Student: The target is a putative restriction endonuclease domain-containing protein from Cyanophyceae.

Target sequence: MASPVRANRHGKPHAKIITWLGTYGVATPGVDVQDNTTVRLDADNEPQPDALLRIEPEVGGNSRITEDDYIEGAPELIVEGVRGI

Starting binder: MIIYKIPGGLKIILGPDDPDGEYLIIVKLNENSLEVAKDLIEMVERMEDLDEDDRKILEAFKEVVAIREAQ

This is the structural model for those sequences.
Amino acid sequence: MASPVRANRHGKPHAKIITWLGTYGVATPGVDVQDNTTVRLDADNEPQPDALLRIEPEVGGNSRITEDDYIEGAPELIVEGVRGI
Amino acid sequence: MIIYKIPGGLKIILGPDDPDGEYLIIVKLNENSLEVAKDLIEMVERMEDLDEDDRKILEAFKEVVAIREAQ
């Protein structure tokens, strides 16, 4: 069984963070905000963070979109919620 | 809130007040991200009517900036 996600302890703060990041991204050219996107950091490290914010490469960002439509390289901000670890 | 330094970033635990508590973790801020974090904090601080939960999340971002600047 998949682990349940709590409303006030995870879902609500996650939604708030996504709203803040998204609001910033919409207002800021060159900033791209995504959720649940696979990020390839290296051969052994492909997280799927709950939220990320990346500066696009045209304005000096560290990550790029690959030909197979994944993010490669570390986004400038990663937010990740975990259960009970 | 509890904050641990980890390689490449910080691990932040919000509200672990029971044995099965959920956590929000900020895993990485790379060295380009300090200015973005500051801009985000300034944006949120201009919003009206931040509630207590909003301020806890904002404090987490502020701690990230403070720790990065001390390095």

Tutor: Every structure and every effect on binding described here comes from computation, not from measurement.

Student: What does N30->G do in the first trial?

Tutor: Computed binding goes up, and this becomes the running best. The binder's loop residue N30 rests against target E76, whereas G30 forms a backbone hydrogen bond with it. Binder E22 and L24 also gain backbone bonds to target G84 and V82, though G21 loses its bond to G84. Glycine's flexibility may help the adjoining strand pair with the target.

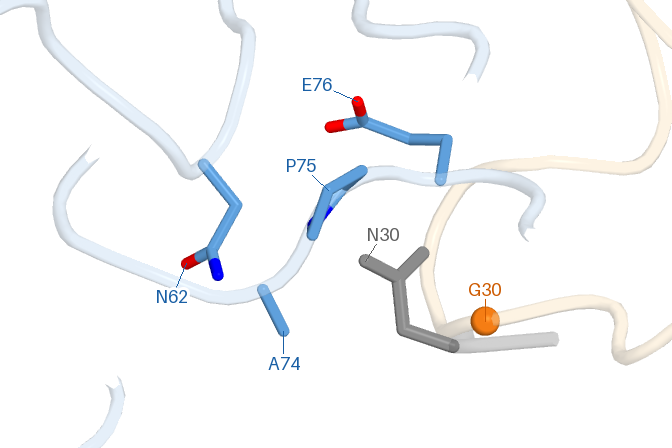
Binder N30->G near target P75 and E76, with the old side chain gray, the new residue orange and target residues blue. Throughout, dashed lines are the polar contacts of just the one model drawn; the discussion ignores those that don't recur across predictions.

Student: Keeping G30, how about L14->E + L24->M?

Tutor: Computed binding holds about level, so neither is kept. On the binder's second strand, L14 touches target R9, H10 and P13, while glutamate reaches only R9. On the third strand, M24 preserves the backbone bond to target V82 and adds contact with G84. The gains and losses may offset each other.

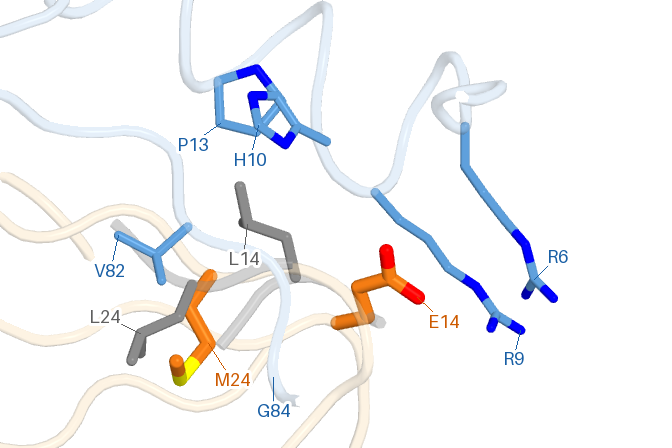
Binder L14->E + L24->M with target R9, H10, P13, V82 and G84.

Student: And L14->R + I25->S?

Tutor: Computed binding goes down. Binder R14 has no lasting target contact, perhaps because target R9 carries the same charge. On the third strand, I25 lies against target H14 and I17, but serine only grazes I78, V79 and E80. Either substitution could be responsible.

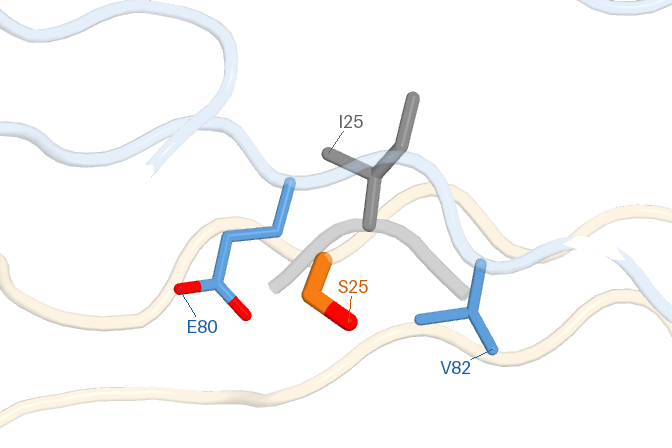
Binder I25->S near target E80 and V82, with the old binder overlaid on the new pose.

Student: What comes of E31->H + D39->Y?

Tutor: It sends computed binding down sharply, and the pose shifts. Binder loop position 31 only brushes target E76 with either residue. In the first helix, D39 hydrogen-bonds to target Y24; tyrosine keeps the contact but loses the bond. That loss or the added bulk may displace the binder, although this trial cannot separate the substitutions.

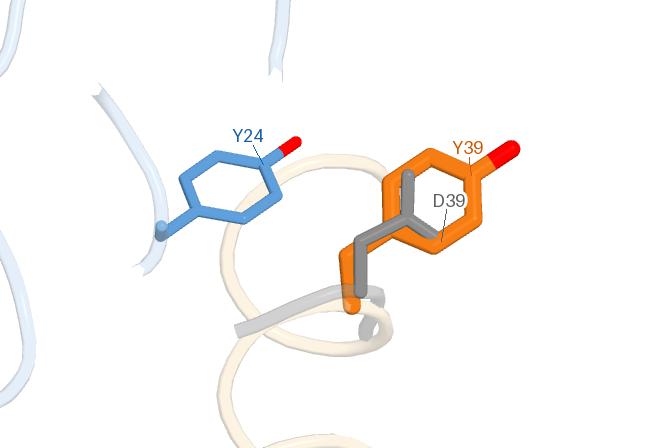
Binder D39->Y beside target Y24.

Student: How does L14->N + P16->D fare?

Tutor: There is little change in computed binding, and the running best stands. Binder N14 retains target R9 but gives up leucine's contacts with H10 and P13. In the loop, D16 forms a salt bridge with R9 where proline had no stable contact, possibly making up the difference.

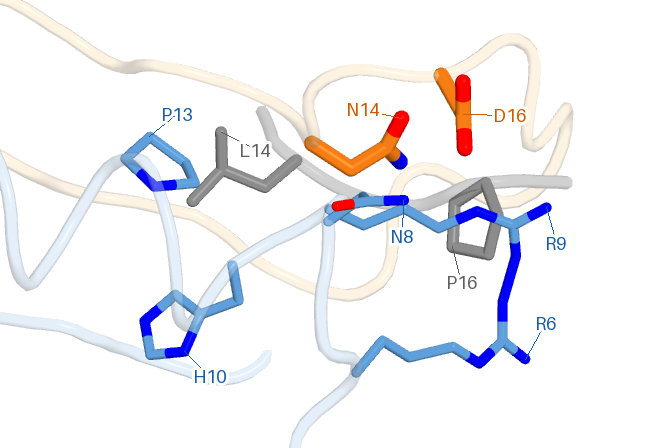
Binder L14->N + P16->D with target R9, H10 and P13.

Student: What about L29->I + V36->Q?

Tutor: Computed binding goes down. Binder position 29, on the third strand, touches target L77 either way. In the first helix, V36 nestles against target Y24, L53 and I55, and glutamine loses L53. A polar amide probably suits this hydrophobic patch poorly, though isoleucine may contribute too.

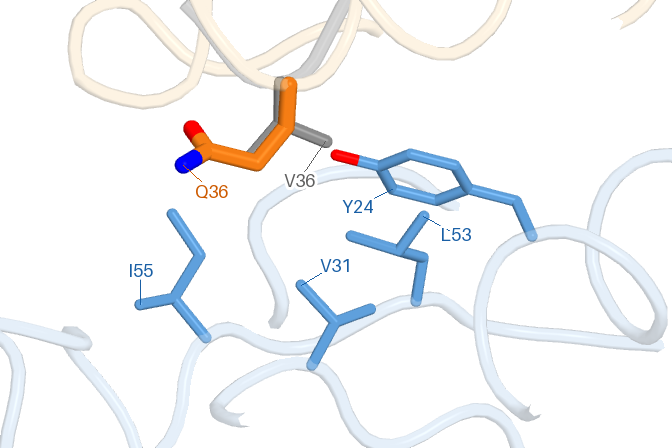
Binder V36->Q among target Y24, L53 and I55.

Student: What happens with V27->R + M43->Q?

Tutor: This pair takes computed binding down. The binder's strand residue V27 contacts target L77 and V79; arginine trades those for a backbone bond to I78. In the first helix, M43 spans target W20, T23 and Y24, while glutamine keeps only Y24. Other backbone bonds appear, but they seem not to repay the lost nonpolar contact.

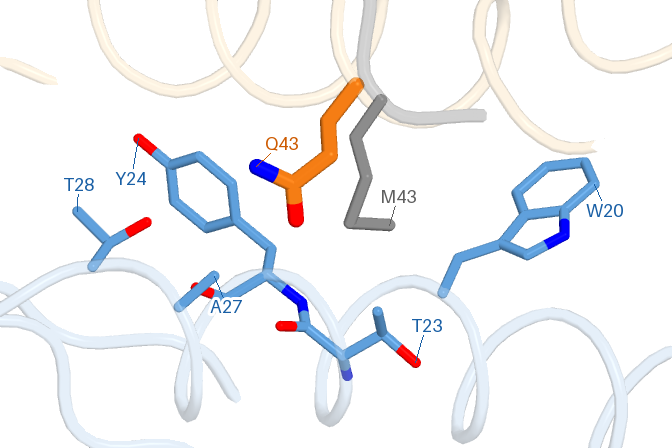
Binder M43->Q with target W20, T23 and Y24.

Student: And Y23->E alone?

Tutor: Computed binding is essentially unchanged, so tyrosine stays. From the binder's third strand, Y23 leans on target H10, H14 and R83. Glutamate touches R6 and H10, hydrogen-bonds to the R6 backbone and forms a salt bridge with R83. This basic region apparently accepts charge pairing in place of an aromatic ring.

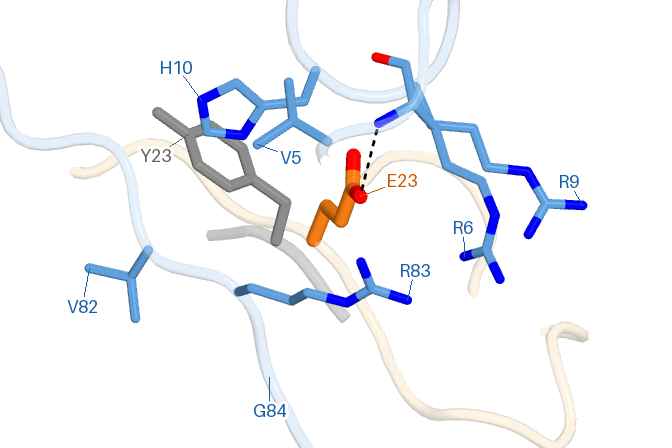
Binder Y23->E near target R6, H10 and R83.

Student: What does L40->K do?

Tutor: Computed binding goes far down. L40, in the binder's first helix, sits against target W20, L21 and Y24. With lysine, no reliable bound arrangement is predicted, so there are no new contacts to interpret. The likely cause is the cost of burying a charge among hydrophobic side chains.

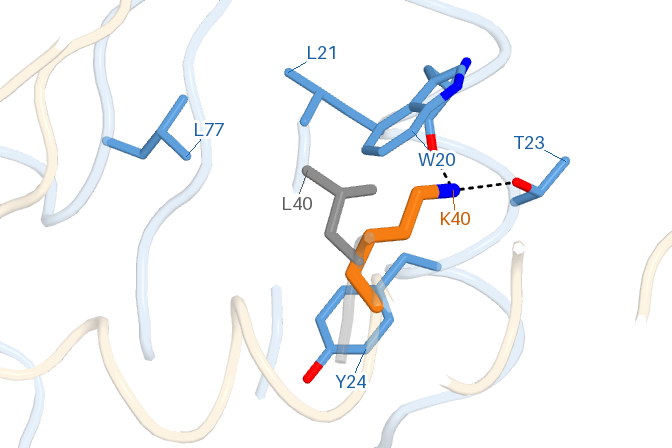
Binder L40->K with target W20, L21 and Y24.

Student: How about D20->E + L40->I?

Tutor: Here computed binding goes down. In the binder's loop, E20 gains a hydrogen bond with target R83, where D20 had no persistent partner. However, I40 keeps only target Y24, losing W20 and L21. Isoleucine branches closer to the backbone than leucine, so shape may matter as well as hydrophobicity, although E20's effect is not separated out.

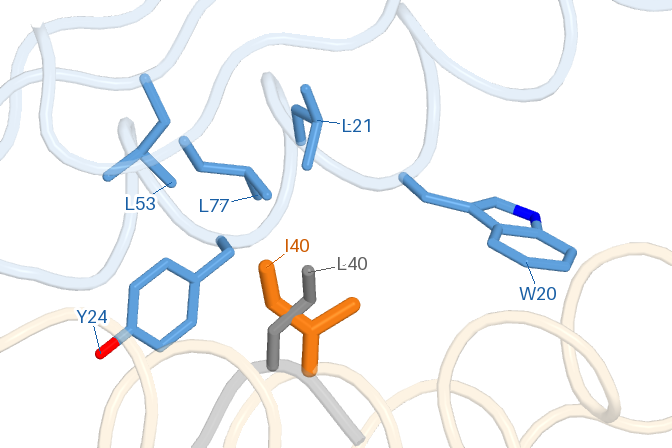
Binder L40->I with target W20, L21 and Y24.

Student: What is the result of L29->F + S33->A?

Tutor: Computed binding goes up, and both join the running best. Binder F29 touches target L77 as leucine did, and A33, in the first helix, touches E76 as serine did. The unchanged partners do not explain the gain. A broader ring or alanine's preference for helices might help, but neither is tested alone.

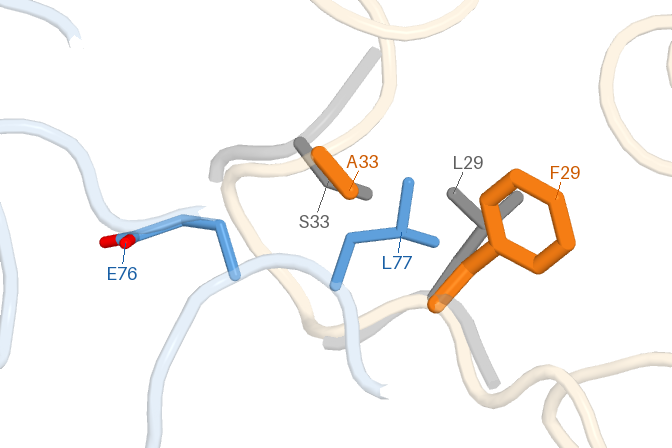
Binder L29->F + S33->A beside target E76 and L77.

Student: On that new background, what about Y23->P + I25->S?

Tutor: Computed binding moves down. Binder Y23 contacts target V5, H10 and R83, while proline meets only V82. S25 hydrogen-bonds to target H14 but gives up isoleucine's fit against P13, H14 and I17. Both substitutions remove side-chain surface from the strand, which plausibly costs more than the bond returns.

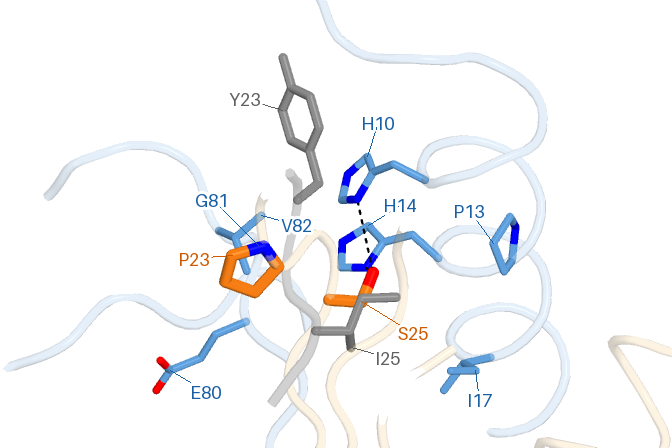
Binder Y23->P + I25->S with target H10, P13, H14, I17 and V82.

Student: And L50->M + D53->E?

Tutor: Computed binding goes down steeply. Binder loop position 50 only skims target W20 before and after. In the second helix, D53 has a faint contact with target P13 that glutamate does not sustain, and binder M1 also loses P13. These small changes do not account for so large a drop.

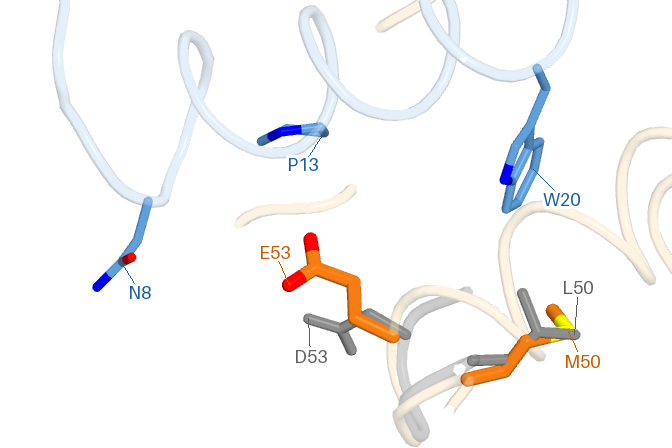
Binder L50->M + D53->E near target P13 and W20.

Student: What does I25->S do by itself?

Tutor: It drives computed binding far down. Binder S25 makes a backbone bond with target E80, but isoleucine's contacts with P13, H14 and I17 disappear. Binder M1 and L14 also lose target P13 and H10, respectively. With the substitution isolated, we can infer that nonpolar bulk against this target helix matters.

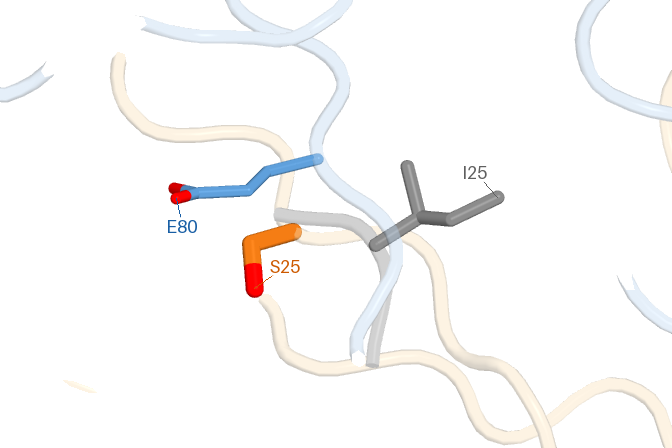
Binder I25->S near target E80, with the old binder overlaid on the new pose.

Student: How does D18->Y + L50->M turn out?

Tutor: Computed binding is down by a wide margin. The binder's loop residue D18 forms salt bridges with target R6 and R9, whereas tyrosine finds no steady partner. Position 50 still hardly reaches target W20. Lost charge pairing is a plausible cause, but L50->M also appears in an earlier large drop, so D18->Y cannot take sole blame.

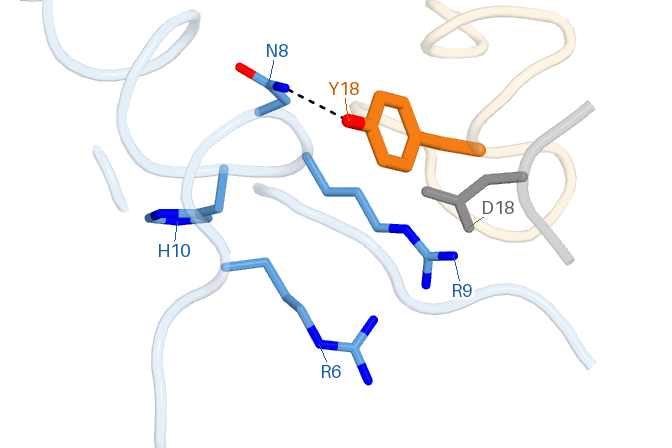
Binder D18->Y with target R6, R9 and H10.

Student: What about I26->Y + K28->Y?

Tutor: Computed binding goes up, making this the running best. These positions on the binder's third strand keep their backbone bonds to target E80 and I78. Y26 now also lies against V82, and Y28 against I78. The rings probably cover nonpolar surface on the target's strand, though their individual shares are unknown.

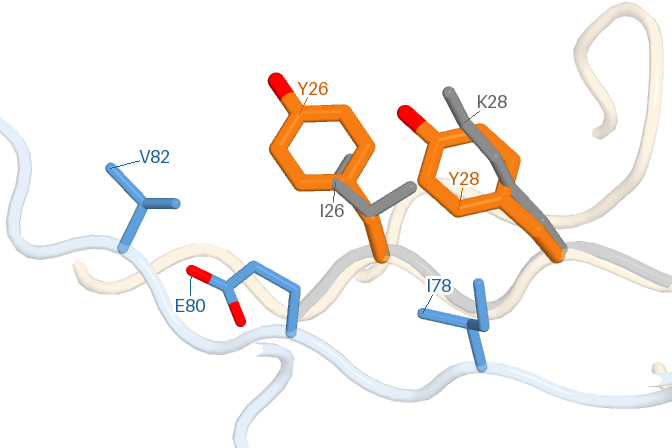
Binder I26->Y + K28->Y along target I78, E80 and V82.

Student: And I25->P?

Tutor: Computed binding goes down heavily. Proline loses the hold of binder I25 on target P13, H14 and I17 and merely brushes V79 and E80. Binder L14 also loses target R9, H10 and P13. As with serine, contact with the helix suffers, and proline's constrained backbone and missing amide hydrogen may additionally distort the strand.

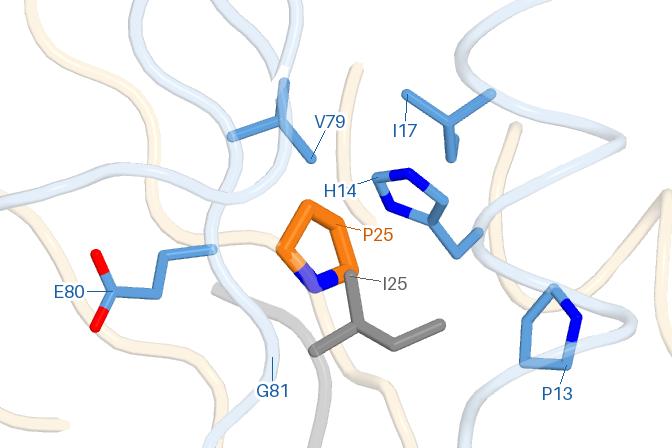
Binder I25->P with target P13, H14, I17, V79 and E80.

Student: Which design is best overall?

Tutor: The one carrying I26->Y + K28->Y + L29->F + N30->G + S33->A. Its computed binding is far above the starting binder's, and its interface is predicted with confidence.

Final sequence: MIIYKIPGGLKIILGPDDPDGEYLIYVYFGENALEVAKDLIEMVERMEDLDEDDRKILEAFKEVVAIREAQ

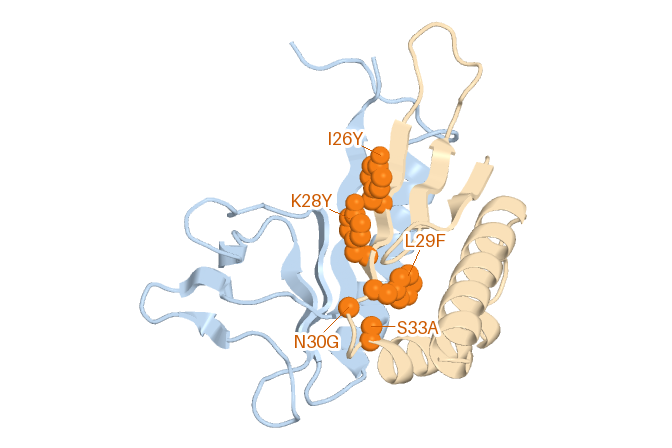
The whole final complex, with the target pale blue, the binder pale orange and side chains that differ from the start as orange spheres.

Student: So what does this target want from a binder?

Tutor: The predictions favor a binder strand and flanking loops whose backbone pairs with target E76, I78, E80, V82 and G84. Along it, they favor glycine at binder position 30 and isoleucine at 25, facing target P13, H14 and I17. Tyrosines at 26 and 28 help as a pair, as do F29 and A33.

They also favor a nonpolar helix face, with binder V36, L40 and M43 covering the patch around target W20, L21, Y24 and L53. Binder D39 bonds to target Y24, and D18 pairs with target R6 and R9. Both look worth keeping, though the evidence for them, as for V36 and M43, comes from paired substitutions. Binder positions 14 and 23 tolerate some polar replacements.

The clearest things to avoid for predicted binding are lysine at binder position 40 and serine or proline at 25, with methionine at 50 also suspect. A new hydrogen bond does not appear to make up for losing the central hydrophobic contacts.